# Swapping residues in an antibody Fv against a DUF4926 protein

The target is a DUF4926 domain-containing protein from Cyanophyceae.

Target sequence: MNETIKLLDVVALTEDLPEVNLYRGQVGTIVEILAGGKAFEVEFCDPSGRTYESLGLQPEQFIVLYFAPVSRAYSSFQVNEPR

Starting Fv, numbered sequentially along each chain: VH: QVQLVQSGAEVKKPGASVKVSCKASGYSLYLLVIHWVRQAPGQRPEWMGWILFYLGLTKYSQKFQDRVNLTRDTSASTVFMELINLRFEDTAIYYCIRRPGPGPWGQGTLVTVSS VL: EIVLTQSPLSLPVTLGQPASISCRSSQDIDDIAFRIGANWFQQRPGQSPRRLIYKLSIRDSGVPDRFSGSGSGTDFTLRISRVEAEDIGVYYCMQSFEQTYTFGQGTRLEIK

This is the structural model for those sequences.
Amino acid sequence: MNETIKLLDVVALTEDLPEVNLYRGQVGTIVEILAGGKAFEVEFCDPSGRTYESLGLQPEQFIVLYFAPVSRAYSSFQVNEPR
Amino acid sequence: QVQLVQSGAEVKKPGASVKVSCKASGYSLYLLVIHWVRQAPGQRPEWMGWILFYLGLTKYSQKFQDRVNLTRDTSASTVFMELINLRFEDTAIYYCIRRPGPGPWGQGTLVTVSS
Amino acid sequence: EIVLTQSPLSLPVTLGQPASISCRSSQDIDDIAFRIGANWFQQRPGQSPRRLIYKLSIRDSGVPDRFSGSGSGTDFTLRISRVEAEDIGVYYCMQSFEQTYTFGQGTRLEIK
Repeated sequence: MNETIKLLDVVALTEDLPEVNLYRGQVGTIVEILAGGKAFEVEFCDPSGRTYESLGLQPEQFIVLYFAPVSRAYSSFQVNEPR
Repeated sequence: QVQLVQSGAEVKKPGASVKVSCKASGYSLYLLVIHWVRQAPGQRPEWMGWILFYLGLTKYSQKFQDRVNLTRDTSASTVFMELINLRFEDTAIYYCIRRPGPGPWGQGTLVTVSS
Repeated sequence: EIVLTQSPLSLPVTLGQPASISCRSSQDIDDIAFRIGANWFQQRPGQSPRRLIYKLSIRDSGVPDRFSGSGSGTDFTLRISRVEAEDIGVYYCMQSFEQTYTFGQGTRLEIK
């Protein structure tokens, strides 16, 4: 079971959105869950933390990023995750 | 520059309906969540609902859900807010806005309900 | 449904002095959702509202640094460190929660 996409999740675009001058790999933050998770409000911020774009995106248009090591419900069979 | 351009002021009688249009100038509505908020004279703003343009998904406030309908015309890049069974207390300025955000809301559309 | 209560509703201040406006939610909500959805708006006389603070404490572009936001739990506060004449107007708190938006009653800030 995959984790539910939640508020403050950091995401990256998986596709280009040239109509709004955003491209694959650009990073945003989930700030609202729309229509029971059919879409999400994603804010894109500049380095000062100000929002320069905010879009309603489907889960297929982004991937959730993880900064810290991910805890998984792996069995004790795998002490260290492969790279 | 993103500008949301709304249709002009309307005068309506009680019991009538009003349909206000909202169109972007110089920017695509396609991936935007467009909110509708109204403000009667001297009153707090009231959120009415939102529509996500490209998917047509909507959410309505409980107060307005029986009287408001948000639609879009994908070929015209236009969002519409229809409010039915108008009452005197529906006299207000109606705004379409991108997700309540920076800068002043636009000029809005004055709807006056009078007999 | 969330109800926001602002205090005070009328706030006369002396130029150059601090001002503080508080907003209390009728419901306790998740701390993350609270922080993301806490906003302050300013409405100057004859103008439409303008967002000042979003995500509890982030100033919008062009908002002077004399404005700050803070809070926790059910309460959040707008502070103006030194009031200027241009700050006259009505201030609204707003909380977004579960895709809905609720505004407070407004606080009218006036110069004594």

Every structure and binding outcome here comes from computation rather than experiment.

## Mutant 1: VL I36Y

VL Ile36, in CDR-L1, rests against target Leu7, Leu8 and Val31. Does I36Y leave the Fv binding better or worse than the parent sequence?

Worse, by prediction, so the swap is dropped. Tyrosine keeps only the Val31 contact, and VH Arg99 loses its salt bridge to target Glu43. This hydrophobic patch probably suits a compact, branched side chain better than a long ring with a polar tip.

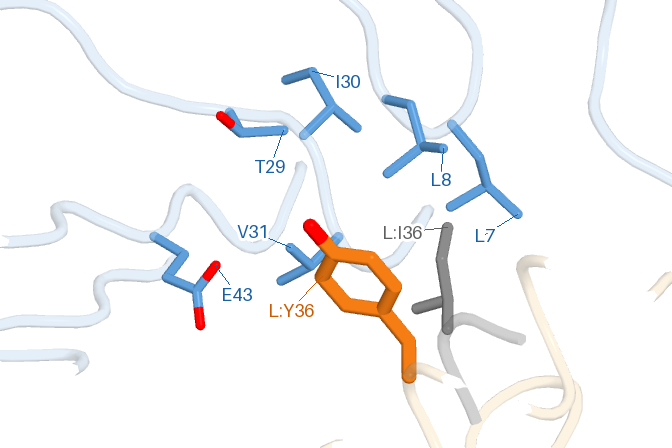
VL I36Y near target Leu7, Leu8 and Val31, with the old side chain gray, the new one orange and target residues blue. Throughout, dashed lines are the polar contacts of just the one model drawn; the description keeps to bonds found in a majority of the models.

## Mutant 2: VH L52G/Y54V/L55E

In CDR-H2, VH Leu52 lies against target Gly56 and VH Leu55 against target Gln58. VH Tyr54 hydrogen-bonds to both target residues' backbones and to target Gln61. Does L52G/Y54V/L55E reduce affinity?

Yes, predicted affinity falls sharply, and the parent sequence stays. The Fv can no longer be placed reliably on the target. Removing so much packing and hydrogen bonding from one loop is a likely cause, though no single swap can be blamed.

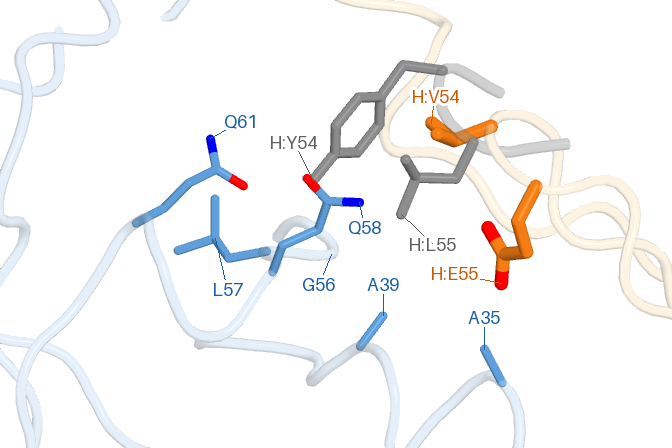
VH Y54V/L55E with target Gly56, Gln58 and Gln61.

## Mutant 3: VH R99I and VL I36T/Q99Y

VH Arg99 pairs with target Glu43, VL Ile36 covers the hydrophobic patch, and VL Gln99 runs along target Glu32 to Ala35. Would these three swaps make a stronger or weaker binder?

Much weaker, as modelled, and none is kept. VH Ile99 finds no lasting partner, VL Thr36 reaches only target Val31, and VL Tyr99 contacts target Ile33 and Leu34. The lost salt bridge and hydrophobic cover probably outweigh anything the tyrosine offers.

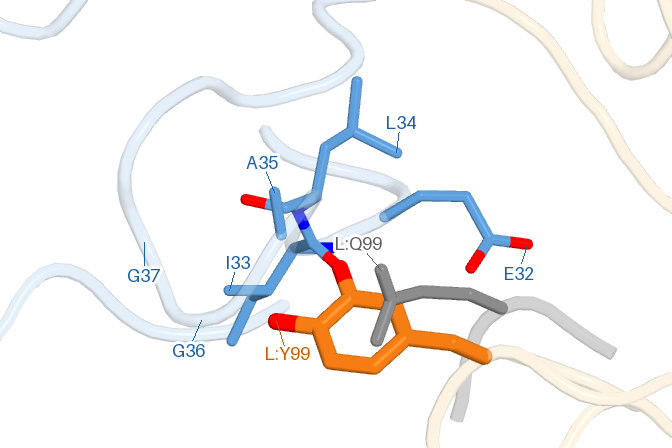
VL Q99Y with target Glu32, Ile33, Leu34 and Ala35.

## Mutant 4: VH P100R

VH Pro100, in CDR-H3, has no consistent contact with the target. Is P100R enhancing, neutral or detrimental for affinity?

It is predicted to be enhancing, and this mutant becomes the parent sequence. Arginine lies against target Val31 and Glu41 and forms a salt bridge with target Glu32. VH Pro102 also meets target Tyr52, although VH Arg99 lets go of target Glu41 and Glu43. A long, positive side chain seems well matched to these acidic strands, and removing proline may help the loop adjust.

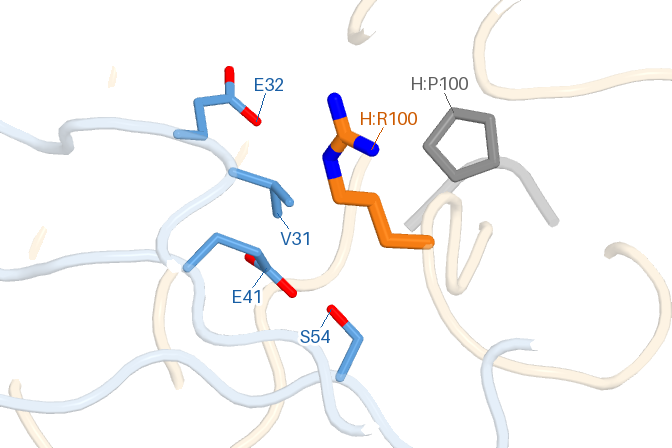
VH P100R with target Val31, Glu32 and Glu41, the old binder overlaid on the new pose.

## Mutant 5: VL Q99Y

VL Gln99, in CDR-L3, leans on target Ile33 and Leu34 and hydrogen-bonds to the backbone of target Ala35. Is Q99Y on its own bad news for binding?

Yes, predicted binding suffers, so glutamine stays. Tyrosine preserves the packing but bonds to the Ile33 backbone instead. The rigid ring may fit this stretch less comfortably, but the contacts alone do not explain the drop.

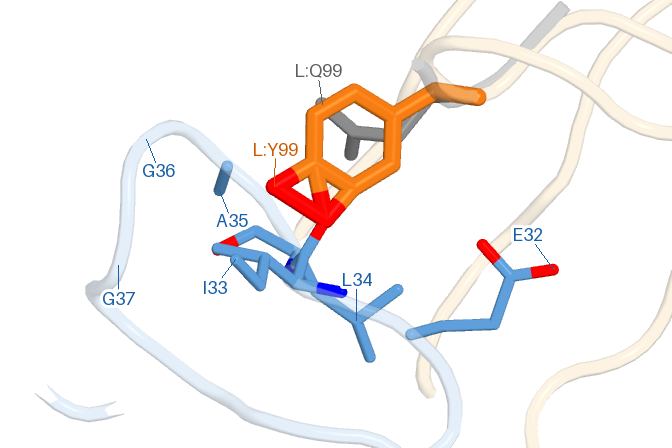
VL Q99Y beside target Ile33, Leu34 and Ala35.

## Mutant 6: VH V33Y and VL Q99L

VH Val33, in CDR-H1, only grazes target Leu34, Glu41 and Gly56, while VL Gln99 bonds to the target's Ala35 backbone. Do V33Y and Q99L leave binding better or worse?

Far worse, by prediction, and both are discarded. No dependable binding arrangement emerges. Tyrosine may crowd the interface, and leucine's side chain cannot hydrogen-bond, but their effects cannot be separated.

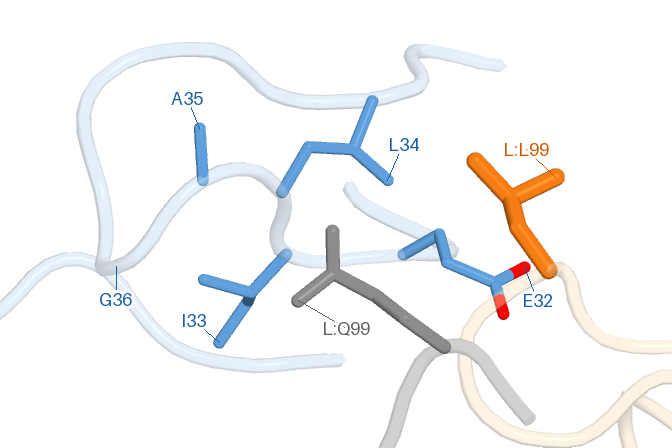
VL Q99L with target Ile33, Leu34 and Ala35.

## Mutant 7: VH Y30N/R100S and VL K55Y

VH Tyr30 brushes target Glu19. VH Arg100 and VL Lys55 form salt bridges with target Glu32 and Glu43, respectively. Does swapping all three reduce affinity?

Yes, computed affinity decreases, and the parent sequence stands. VH Asn30 hydrogen-bonds to Glu19, VL Tyr55 does so to Glu43, and VH Ser100 touches target Thr51. These neutral contacts probably fail to replace two positive charges facing an acidic surface.

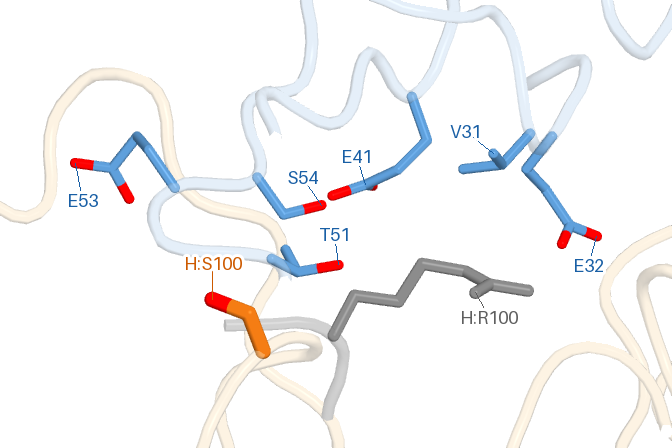
VH R100S with target Val31, Glu32, Glu41 and Thr51.

## Mutant 8: VH L57R

VH Leu57, in CDR-H2, sits against target Lys38. Would L57R make a stronger or weaker binder?

The prediction is much weaker, so leucine stays. The modelled complex is too uncertain to show new contacts. Arginine would put a positive charge beside Lys38, so repulsion is plausible, even on a target rich in acidic residues.

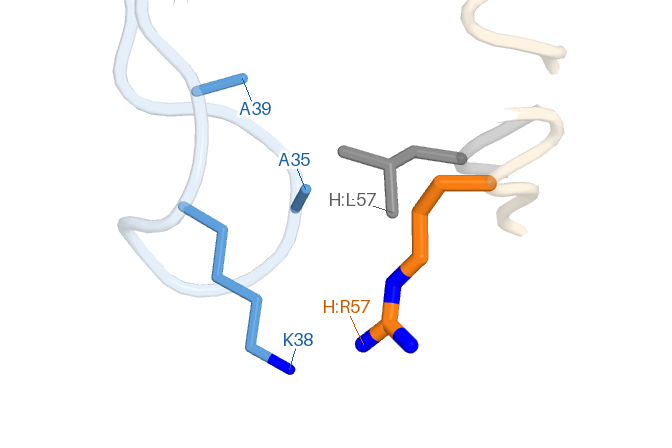
VH L57R with target Ala35, Lys38 and Ala39.

## Mutant 9: VH L31Y and VL R35Y

VH Leu31, in CDR-H1, touches target Leu17 and Leu55 and shares a backbone hydrogen bond with target Gly56. VL Arg35 has no regular target partner. How would you classify the two swaps: enhancing, neutral or detrimental?

Enhancing, as computed, and both enter the parent sequence. VH Tyr31 keeps leucine's contacts and adds target Glu19, Val20 and Leu57, while VL Tyr35 stays unengaged. Fuller packing by the VH ring is the likelier explanation, though neither swap is tested alone.

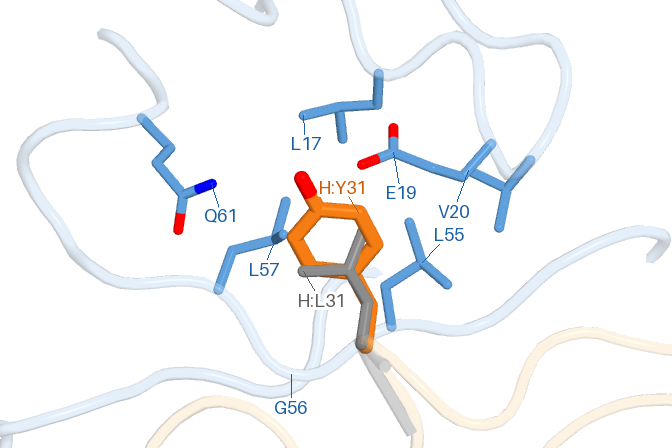
VH L31Y among target Leu17, Glu19, Val20, Leu55 and Leu57.

## Mutant 10: VH G101Q and VL Y54N

VH Gly101 skims target Thr51 and Ser54. Framework residue VL Tyr54 rests on Thr51 and bonds to its backbone. Are G101Q and Y54N bad news for binding?

No, the predicted news is neutral, and the parent sequence is retained. Neither new residue holds the target, and VH Arg100 loses its bridge to target Glu32, while VH Leu57 gains target Ala35. The lost contacts may be dispensable or offset by that gain.

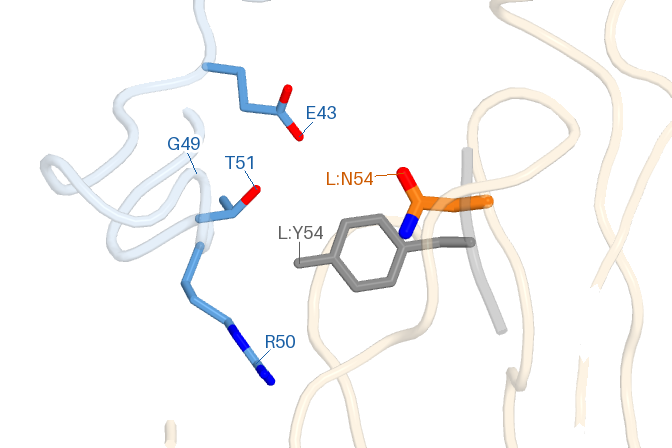
VL Y54N with target Gly49, Arg50 and Thr51.

## Mutant 11: VL D31Q

VL Asp31, in CDR-L1, makes no lasting target contact. Does D31Q leave binding better or worse?

Neither; predicted binding looks about equal, and the swap is not adopted here. Glutamine also stays clear of the target, which probably explains why removing the charge matters little.

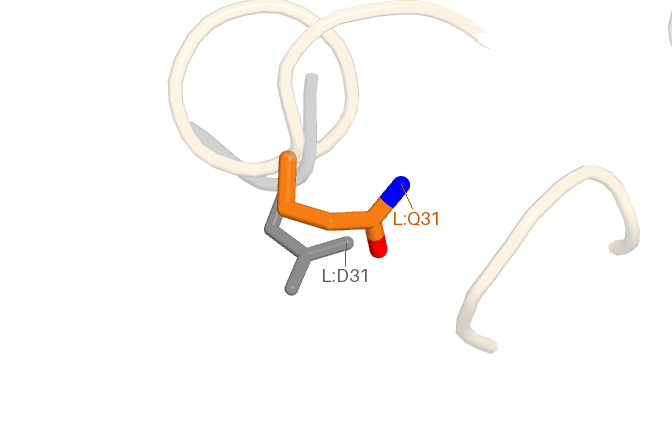
VL D31Q, with no target residue near enough to draw.

## Mutant 12: VH R100L and VL I32Q/D60E

VH Arg100 engages target Val31, Glu32 and Glu41. VL Ile32 covers target Leu7 and Leu8, and VL Asp60 just reaches target Arg50. Do these swaps reduce affinity?

Yes, modelled affinity drops steeply, and all are rejected. VH Leu100 disengages, VL Gln32 keeps only Leu8, and VL Glu60 remains marginal. VH Arg98 also loses its bond to the target's Ser54 backbone. Losing the arginine's contacts while thinning the hydrophobic cover probably does the damage.

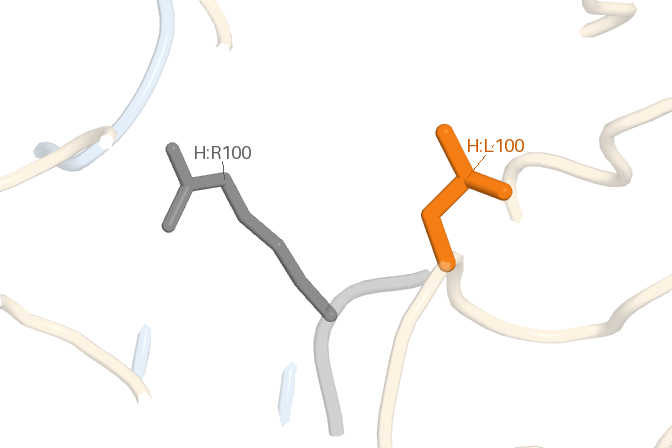
VH R100L, the old binder overlaid on the new pose, with no target residue near enough to draw.

## Mutant 13: VH Y31N and VL A33E/S96N

VH Tyr31 nestles among target Leu17, Glu19, Val20, Leu55 and Leu57. VL Ala33 grazes target Leu7, and VL Ser96 has no stable contact. Would this mutant bind more strongly or more weakly?

More weakly, by prediction, so it is set aside. VH Asn31 retains the backbone bond to target Gly56 but packs only against Leu55, and the VL replacements hardly meet the target. Loss of the ring's packing is the likeliest contributor.

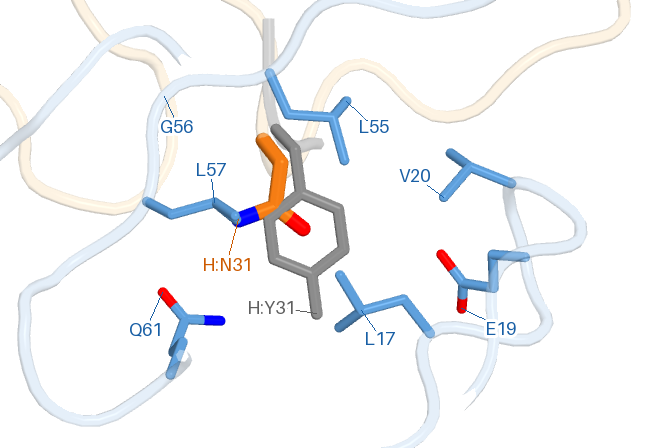
VH Y31N with target Leu17, Val20, Leu55 and Gly56.

## Mutant 14: VL Y54F/D60N

VL Tyr54 bonds to the backbone of target Thr51, and VL Asp60 lightly touches target Arg50. Is Y54F/D60N enhancing, neutral or detrimental?

Its computed effect is neutral, leaving the parent sequence unchanged. Lacking the hydroxyl, VL Phe54 only skims target Glu43 and Thr51, while VL Asn60 makes no regular contact. As in mutant 10, the Thr51 hydrogen bond appears to matter little.

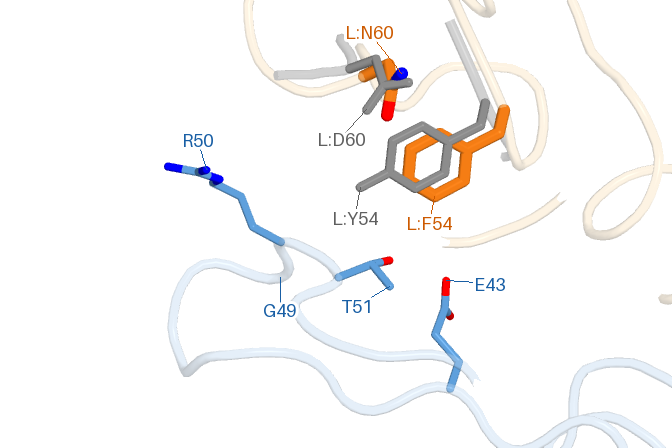
VL Y54F/D60N with target Glu43, Arg50 and Thr51.

## Mutant 15: VH Y30R and VL D31Q/S96D

VH Tyr30, in CDR-H1, makes glancing contact with target Glu19, while VL Asp31 and Ser96 have no steady partners on the target. Is this trio of swaps bad news for binding?

No, good news: predicted binding rises, and all three join the parent sequence. VH Arg30 forms a salt bridge with Glu19, and VH Tyr27 gains packing against target Val20, although VL Gln99 releases target Leu34 and Ala35. Neither VL replacement engages the target, and D31Q alone is neutral. The new charge pair is the probable reason, but S96D could contribute indirectly.

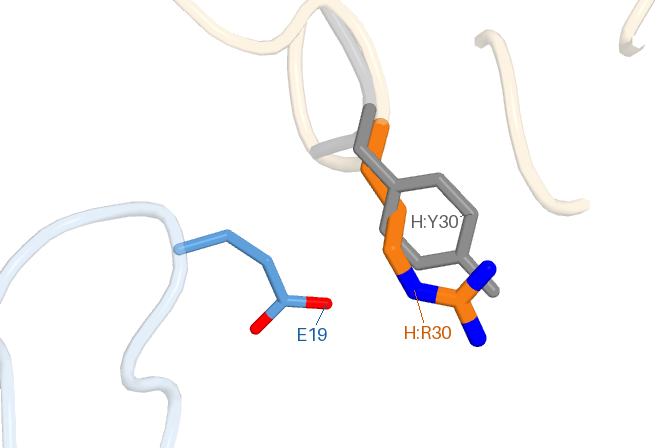
VH Y30R with target Glu19.

## Mutant 16: VL K55R

VL Lys55, in CDR-L2, lies along target Glu43 and forms a salt bridge with it. Does K55R leave binding better or worse?

Neither; modelled binding is comparable, and lysine stays. Arginine keeps the bridge without the packing, suggesting that charge matters more here than exact shape.

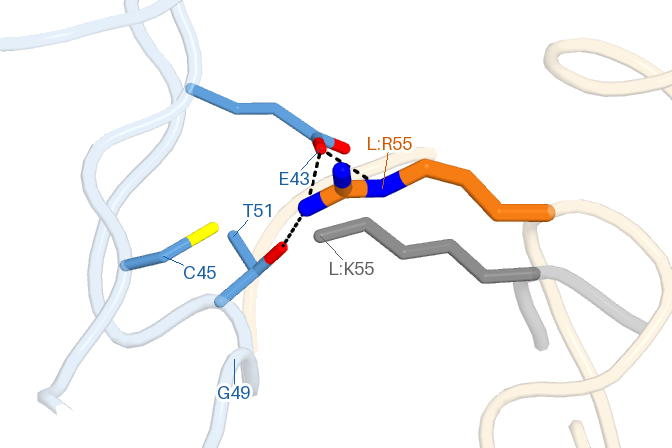
VL K55R with target Glu43, Cys45 and Thr51.

## Mutant 17: VH L55F

VH Leu55, in CDR-H2, rests against target Gln58. Does L55F reduce affinity?

Yes, predicted affinity decreases greatly, so leucine is retained. Phenylalanine still meets Gln58, but neighboring VH Tyr54 loses its hydrogen bonds to target Gln61 and the Gln58 backbone, and VH Leu57 leaves target Ala35. The bulkier ring probably pushes the loop out of position.

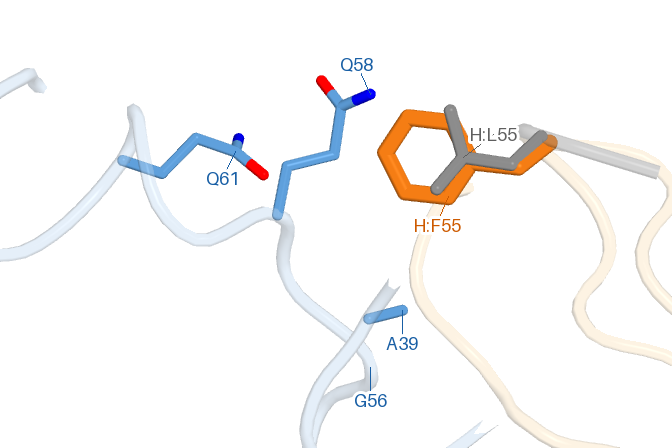
VH L55F with target Gly56, Gln58 and Gln61.

## Mutant 18: VH G101D and VL I32V/Y54V

VH Gly101 brushes target Ser54, VL Ile32 touches target Leu8, and VL Tyr54 holds target Thr51. Would these swaps give a stronger or weaker binder?

Weaker, as predicted, and none is kept. VL Val32 reaches target Leu7 and Leu8, but the other replacements make no lasting contact. VH Arg98 loses its bond to the target's Ser54 backbone, and VH Arg100 loses target Val31 and Glu32. Since VL Tyr54 tolerates other swaps, the likelier cause is aspartate disturbing the CDR-H3 arginines.

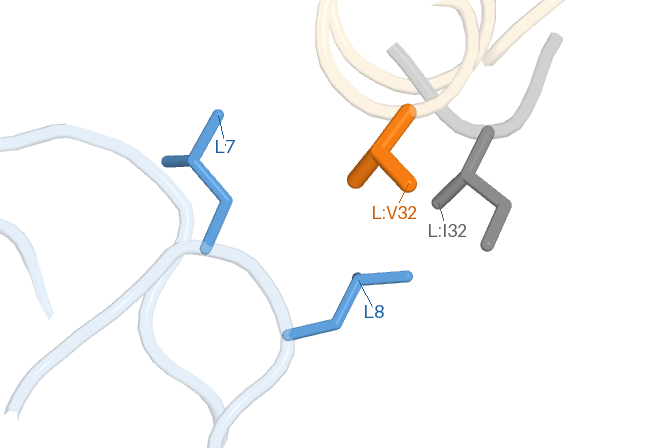
VL I32V with target Leu7 and Leu8.

## What this target wants

The best design is mutant 15, which carries VH Y30R/L31Y/P100R and VL D31Q/R35Y/S96D. It is predicted to bind far better than the starting Fv, with a confidently modelled interface.

Final sequence: VH: QVQLVQSGAEVKKPGASVKVSCKASGYSLRYLVIHWVRQAPGQRPEWMGWILFYLGLTKYSQKFQDRVNLTRDTSASTVFMELINLRFEDTAIYYCIRRRGPGPWGQGTLVTVSS VL: EIVLTQSPLSLPVTLGQPASISCRSSQDIDQIAFYIGANWFQQRPGQSPRRLIYKLSIRDSGVPDRFSGSGSGTDFTLRISRVEAEDIGVYYCMQDFEQTYTFGQGTRLEIK

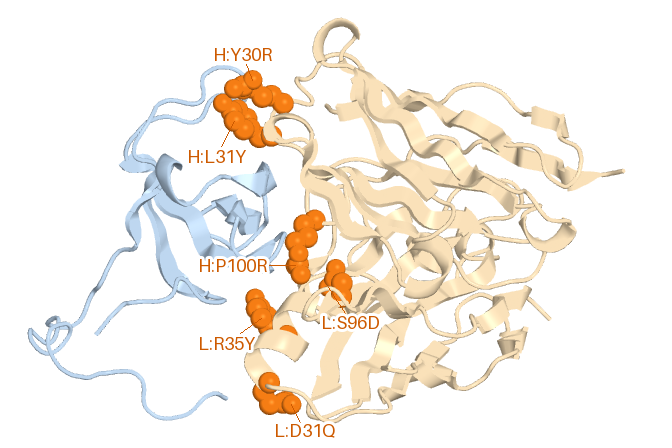
The final complex, with the target pale blue, the binder pale orange and side chains that differ from the start as orange spheres.

The predictions favor positive side chains placed directly opposite the target's glutamates. VH Arg30 meets Glu19, VH Arg98 meets Glu53, VH Arg99 and Arg100 share Glu32, and either lysine or arginine at VL 55 serves Glu43.

They also favor well-fitted hydrophobic cover: tyrosine at VH 31 for target Leu17, Val20, Leu55 and Leu57, and branched aliphatic residues at VL 32 and 36 for the patch around target Leu8. CDR-H2 fares best with its original Leu52, Tyr54, Leu55 and Leu57, and VL 99 with glutamine. VL 31, 54 and 60 appear more forgiving.

The predictions argue against bulky rings at VH 55, VL 36 or VL 99, and against arginine facing target Lys38. Less directly, because the evidence comes from combined swaps, they discourage replacing VH Arg100 or placing an acidic residue beside it.